Editing an antibody against a phosphonate transporter

The target is a phosphonate transporter from Spirochaetota, or possibly one domain of it. Its binding site combines a helical stretch near the N terminus, bearing hydrophobic and acidic side chains, with neighbouring strands and loops.

Target sequence: MNFSDLDLFEKLIIASDDDLDAVNFGIIGINNQNNVVIYNKAEEEYSSYHRNSVVGKNLFLDIAPCMNNYMVALKFEERDSFDETIPYVLSFKVKPAPVQLRLIKKDGNGFVLIKKG

Starting antibody Fv: VH: QVQLVQSGAEVKKPGASVKVSCKASGYNFLVYGISWVRQAPGQGIEWMGWITPRFLNINYAQKVQGRVTMTTDRSTSTAYMDLRSLRSDDTAVYYCARFIAYSLDGLTYDRGMDVWGQGTTVTVSS VL: DVVMTQSPLSLPVTLGQPASISCRSSQSLLHSNGNTYLNWFQQRPGQSPRRLIYKASNRSSGVPDRFSGSGSGTDFTLKISRVEAEDVGFYYCMQSVQSRWTFGGGTKVEIK

In silico complex, binder last:
């Protein structure tokens, strides 16, 4: 499965944990309360956080406050459905990193997908 | 093929709790939600709540809010319904049923309970 | 919560004749995605419920074509074109348009 796939949401929903860990882009899944339920291996490598320290916590309040703004968090709070890709700069620890974020919400299921470059 | 098999009958005293299991087989457990209903003797069907296994989205009926906890274990493809502070009017047959949790193609999303478990009788008496 | 009202509560029928069950909701069951989330279930004596109809008019797999659902908004009907002996039991409508689901009170179908 590829970051740009038109049917990416459908592929992510049915994917096993091993399938999610095999892709080369970051995958963060959030429930209807914005708590992290999915955090794949690529995202662990990008963020240097282990999934066990992240799952169950609020993405925007506890894990990634740099996304707690009108470009990312506000979309998840105010809209029921979207699939949008935006250029973004993530502030990991020391170095800013330009990325593409693909933001998906459907039926109370959210994804924040992160592709470097 | 597609099956939901529930745990056996339970007899409880008022104030106790009960945990009913619902083991799924023959389909991808992560794509379907599990809904729980109950039916008191001689009565209609009452919805209790639903849970989705991948995202752990949960909704409970207002009448049982605060007394019920629904969980899943995806390593065993099993859903659980834990009802606490039992009263005699909790005596019922409890059913699990699966529903399509995601709009995979927009056409098959139906929010209906298409496959049902066999039911679990819970009797609450002093 | 959406209130679901079925009528009649009891429906004596003659074998081979049509039967009709009404279900009304306190609010529209039309979702913003364009689907109407009204379901019909059959419960034969001593059995688990079985889904007959979903999204107001779609017959579930394995359900005989003598069963049909119709209606929109707040007013829905389940029809049995020719009643057979195995159709005895209870019938329930249910809405799943809201996050909290609700059932109708049920209709008992029996052969007179």

The structures and effects on binding described here are computed, so they are plausible estimates rather than measurements. Residues are numbered sequentially along VH, VL and the target. Binder residues are marked VH, and the partners they touch belong to the target. Each trial starts from, and is compared with, the best design so far.

Trial 1 changes VH asparagine 57 to proline and tyrosine 102 to valine. The asparagine, in CDR-H2, hydrogen-bonds to Asn109 and the backbones of Asn32 and Gly108, while the tyrosine, in CDR-H3, rests against Ile13 and Asn109. The predicted effect is negative, and the edits are dropped. No reliable pose emerges. Proline cannot make the amide's hydrogen bonds and valine has less reach, so either could be responsible.

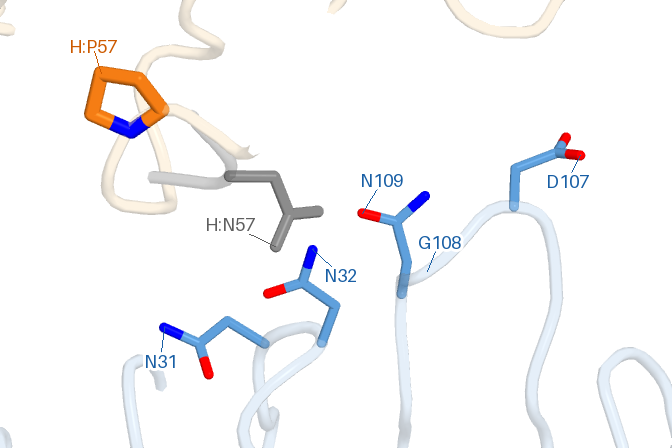
VH asparagine 57 to proline, laid onto the earlier design's pose, with the old side chain gray, the new one orange and target residues including Asn32, Gly108 and Asn109 blue. Only one of the repeated predictions is pictured each time, with dashes for its possible hydrogen bonds; the text counts only contacts that most of the models share.

Trial 2 changes VH arginine 54 to alanine and tyrosine 102 to glycine. Both original residues touch Ile13, and the arginine, in CDR-H2, also meets Ile38 and hydrogen-bonds to the backbones of Ile13 and Ala15. Predicted affinity falls, and the starting design stands. The antibody cannot be placed with confidence, probably because too much contact surface is removed.

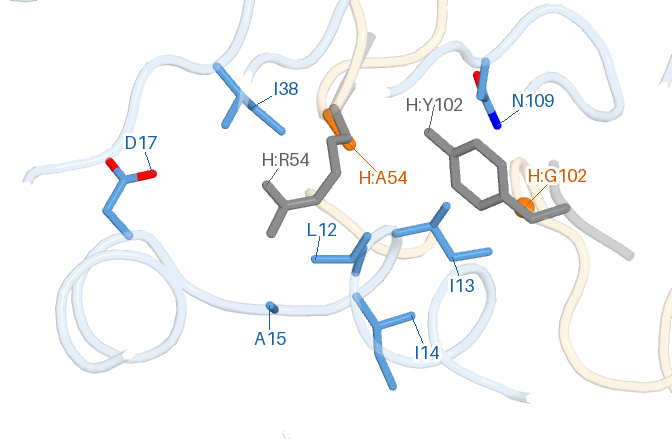
VH arginine 54 to alanine and tyrosine 102 to glycine, near target Ile13, Ala15 and Asn109.

Trial 3 changes VH leucine 30 to phenylalanine in CDR-H1 and leucine 104 to isoleucine in CDR-H3. The first leucine grazes Ala15, and the second lies against Ile14. The predicted effect is positive, and both edits are kept. VH Ile104 now meets Glu10 and Ile13, while VH Phe30 only brushes the target. Isoleucine's branching may fit the helix better, though its contribution is not isolated.

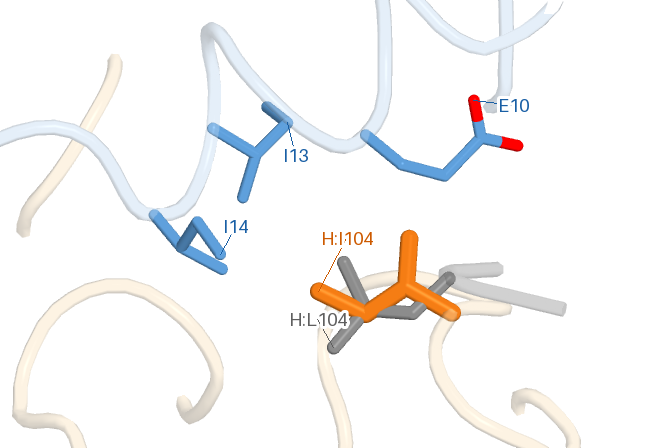
VH leucine 104 to isoleucine, beside target Glu10, Ile13 and Ile14.

Trial 4 changes VH arginine 54 to lysine and aspartate 105 to lysine. Here the arginine hydrogen-bonds to the backbones of Leu12, Ile13 and Ala15, and the aspartate has no steady partner. Predicted affinity rises sharply, and both lysines are carried forward. VH Lys54 preserves those bonds, and the backbone of VH Lys105 bonds to Glu10. VH Phe30 settles against Ser16, and VH Val31 against Ile14. Lysine's compact ammonium group may suit the clustered carbonyls, and reversing a negative charge near Glu10 may also help.

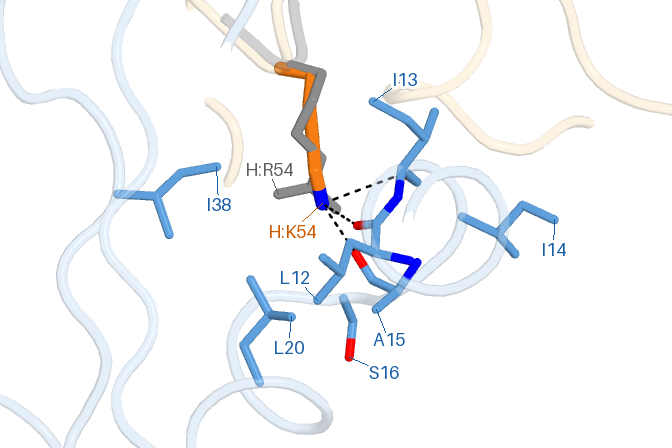
VH arginine 54 to lysine, with target Leu12, Ile13 and Ala15.

Trial 5 changes VH phenylalanine 30 to leucine and phenylalanine 55 to isoleucine. The first ring touches Ser16. The second touches Ile13 and covers a patch on the strands that includes Gly29, Ile30, Val37 and Phe111. The predicted effect is negative, so neither edit stays. VH Leu30 loses Ser16, and VH Ile55 loses Ile13, Ile30 and Val37, suggesting a looser fit.

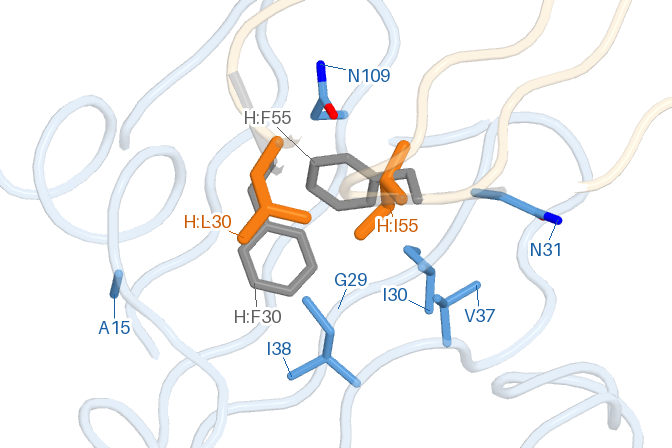
VH phenylalanine 55 to isoleucine and phenylalanine 30 to leucine, near target Ala15, Ile30 and Val37.

Trial 6 changes VH asparagine 28 to serine and isoleucine 104 to phenylalanine. The asparagine hydrogen-bonds to the Ile14 backbone, and the isoleucine contacts Glu10 and Ile13. Predicted affinity falls steeply, and the pair is discarded. VH Ser28 makes no lasting contact, VH Phe104 trades Ile13 for Ile14, and CDR-H1 loses its packing against Ile14 and Ser16. The missing bond or the bulkier ring may unsettle the fit along the helix.

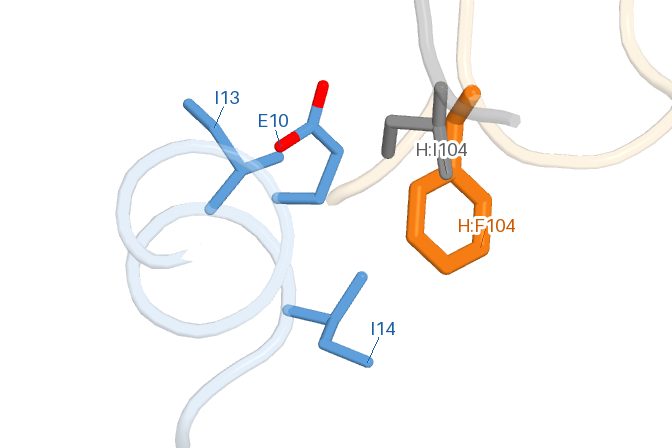
VH isoleucine 104 to phenylalanine, beside target Glu10, Ile13 and Ile14.

Trial 7 changes VH asparagine 57 to leucine and serine 103 to lysine. The asparagine bonds to Asn32 and Asn109, and the serine's backbone to Lys106 and Asp107. The predicted effect is strongly negative, and both edits are dropped. No dependable complex results. Leucine lacks a polar side chain, and the new lysine may be repelled by target Lys106.

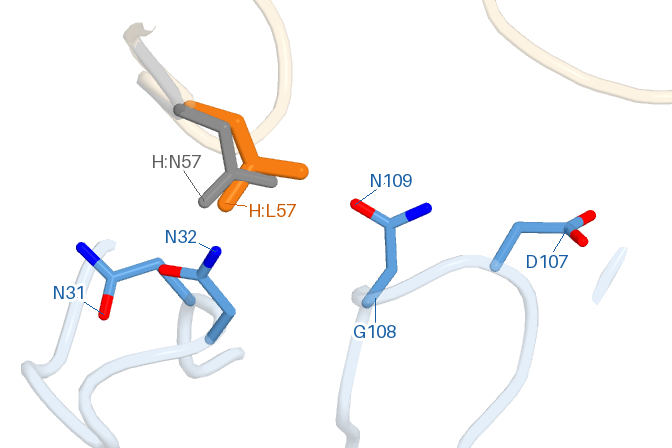
VH asparagine 57 to leucine, near target Asn32 and Asn109.

Trial 8 changes VH lysine 54 to leucine and phenylalanine 55 to leucine. The lysine holds the backbone around Ile13, and the ring covers the strand patch. Predicted affinity falls sharply, leaving the best design so far unchanged. The pose becomes uncertain, plausibly because a leucine side chain cannot donate lysine's hydrogen bonds, though this trial cannot separate the edits.

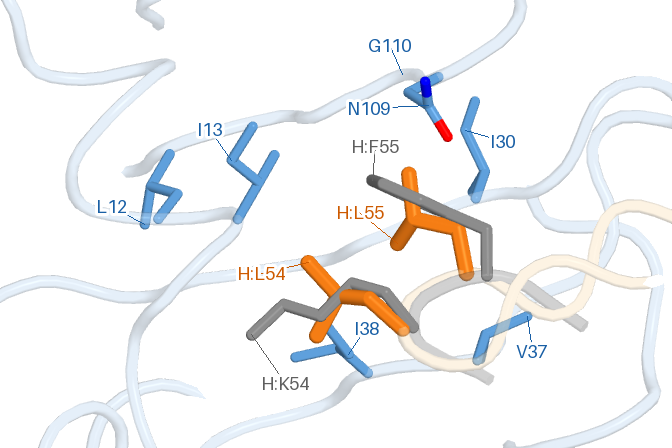
VH lysine 54 to leucine and phenylalanine 55 to leucine, with target Leu12, Ile13 and Val37.

Trial 9 changes VH asparagine 28 to glutamate and asparagine 57 to glutamine. The former asparagine bonds to Ile14, the latter to Asn32 and Asn109. With a strongly negative predicted effect, the edits are set aside. No convincing pose is found. Glutamate cannot donate a bond to a carbonyl, and glutamine may hold its amide too far out.

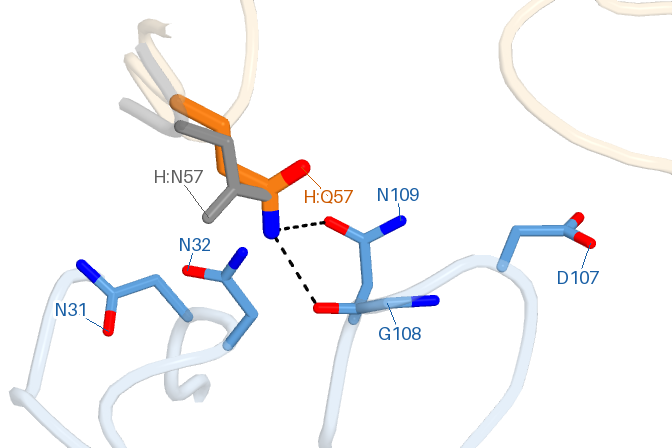
VH asparagine 57 to glutamine, near target Asn32, Gly108 and Asn109.

Trial 10 changes VH isoleucine 104 to arginine and lysine 105 to glutamine. Both original residues contact Glu10, and the isoleucine also meets Ile13. Predicted affinity falls a long way, and neither edit is kept. The binding geometry is unresolved. Net charge is unchanged, so lost hydrophobic packing or a misplaced charge seems the likelier cause.

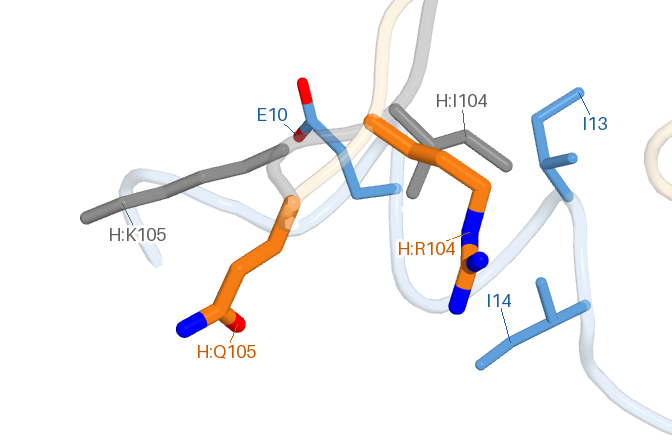
VH isoleucine 104 to arginine and lysine 105 to glutamine, beside target Glu10 and Ile13.

Trial 11 changes VH phenylalanine 30 to tyrosine and tyrosine 102 to arginine. The original rings rest on Ser16 and Ile13, respectively. The predicted effect is large and negative, and the variant is discarded. It has no trustworthy pose, so the cause is unclear, although burying a hydroxyl or placing a charge against Ile13 could be costly.

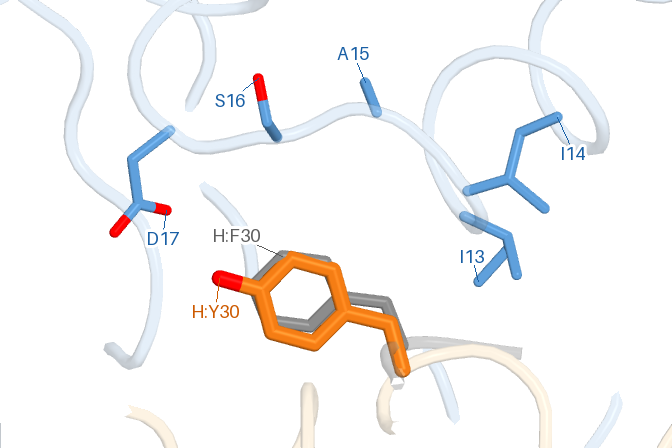
VH phenylalanine 30 to tyrosine, near target Ala15, Ser16 and Asp17.

Trial 12 changes VH phenylalanine 55 to glutamine and serine 103 to asparagine. The ring occupies the strand patch, and the serine bonds to Lys106 and Asp107. Predicted affinity falls, and the edits are dropped. VH Gln55 gains a bond to the Gly110 backbone but packs only against Asn109 and Phe111, while VH Asn103 loses the serine's bonds. The new bond apparently does not repay these losses.

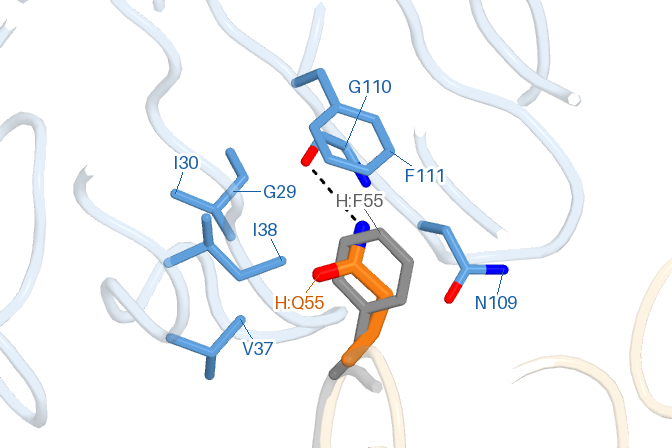
VH phenylalanine 55 to glutamine, with target Asn109, Gly110 and Phe111.

Trial 13 changes VH asparagine 28 to phenylalanine and leucine 56 to glutamine. The asparagine bonds to Ile14, and the leucine leans on Val37. The predicted effect is strongly negative, so neither is adopted. VH Phe28 finds no stable partner, VH Gln56 merely skims Asn31 and Val37, and CDR-H1 packing loosens. As in trial 6, losing the Ile14 bond may contribute.

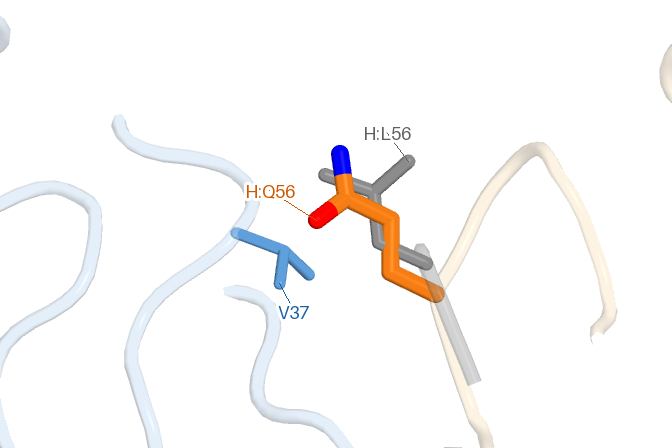
VH leucine 56 to glutamine, beside target Val37.

Trial 14 changes VH phenylalanine 55 to leucine and tyrosine 102 to asparagine. Both rings touch Ile13, and the phenylalanine spans the strand patch. Predicted affinity rises, making this the best design so far. VH Leu55 retains most of the patch and adds Ile38, while VH Asn102 keeps Ile13 and hydrogen-bonds to Asn109. These gains may outweigh some lost CDR-H1 packing. Because leucine is tolerated here, the setback in trial 8 more likely reflects removing VH Lys54.

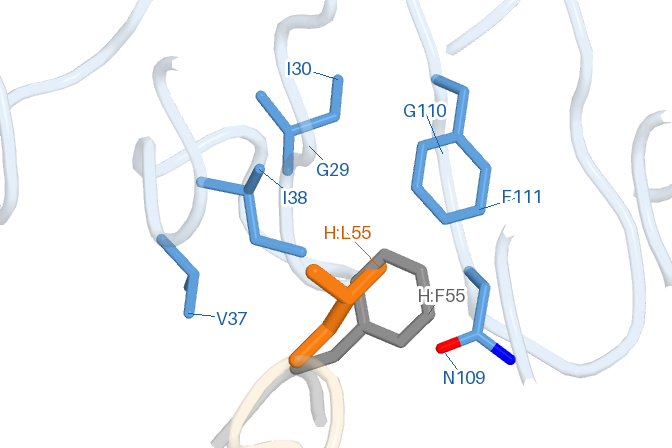
VH phenylalanine 55 to leucine, with target Ile30, Val37, Ile38 and Phe111.

Trial 15 changes VH leucine 55 to phenylalanine and alanine 101 to arginine. The leucine fills the strand patch, and the alanine just reaches Asp107. Predicted affinity falls steeply, and both edits are dropped. The ring packs broadly and VH Arg101 bonds to the Asp107 backbone, but VH Ser103 loses a bond to Asp107, VH Ile104 leaves Ile13 and VH Leu56 leaves Val37. Since phenylalanine serves in earlier designs, crowding by arginine is the likelier explanation.

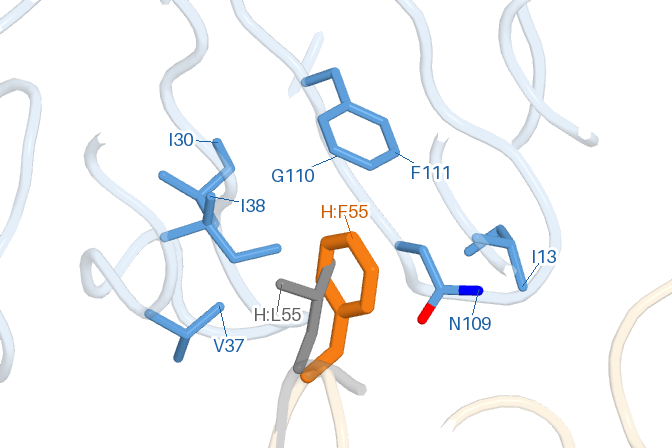
VH leucine 55 to phenylalanine, with target Ile13, Val37 and Phe111.

The overall best design comes from trial 14, with predicted affinity far above that of the start. Its new residues are VH Phe30, VH Lys54, VH Leu55, VH Asn102, VH Ile104 and VH Lys105, and VL is unchanged.

Final sequence: VH: QVQLVQSGAEVKKPGASVKVSCKASGYNFFVYGISWVRQAPGQGIEWMGWITPKLLNINYAQKVQGRVTMTTDRSTSTAYMDLRSLRSDDTAVYYCARFIANSIKGLTYDRGMDVWGQGTTVTVSS VL: DVVMTQSPLSLPVTLGQPASISCRSSQSLLHSNGNTYLNWFQQRPGQSPRRLIYKASNRSSGVPDRFSGSGSGTDFTLKISRVEAEDVGFYYCMQSVQSRWTFGGGTKVEIK

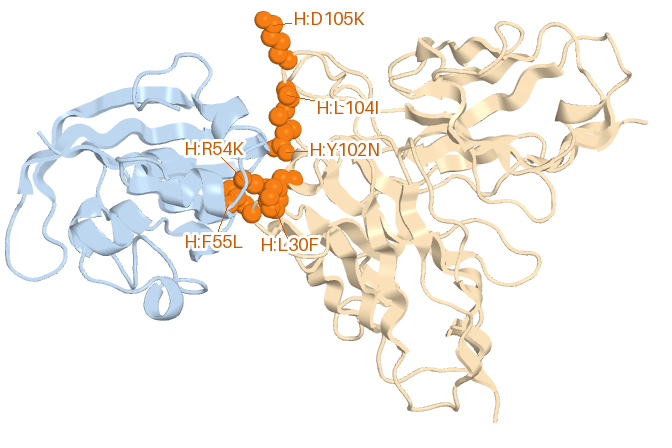
The final complex, with the target pale blue, the binder pale orange and side chains that differ from the start as orange spheres.

Around the target's helix, the predictions favor hydrogen-bond donors facing exposed backbone, namely VH Asn28 and VH Lys54, and a branched hydrophobic residue, VH Ile104. They also favor positive charge near the acids, with VH Lys105 by Glu10 and the unedited framework residue VH Arg74 in a salt bridge with Asp17. Hydrophobic VH Leu55 and VH Leu56 suit the strands, while small polar VH Asn57, VH Asn102 and VH Ser103 suit the loops. The predictions discourage replacing the asparagines at VH 28 and 57, removing the donor at VH 54, making VH 55 or 56 polar, and putting long cationic side chains at VH 101 through 104. Because the edits come in pairs, each single-position preference remains an inference.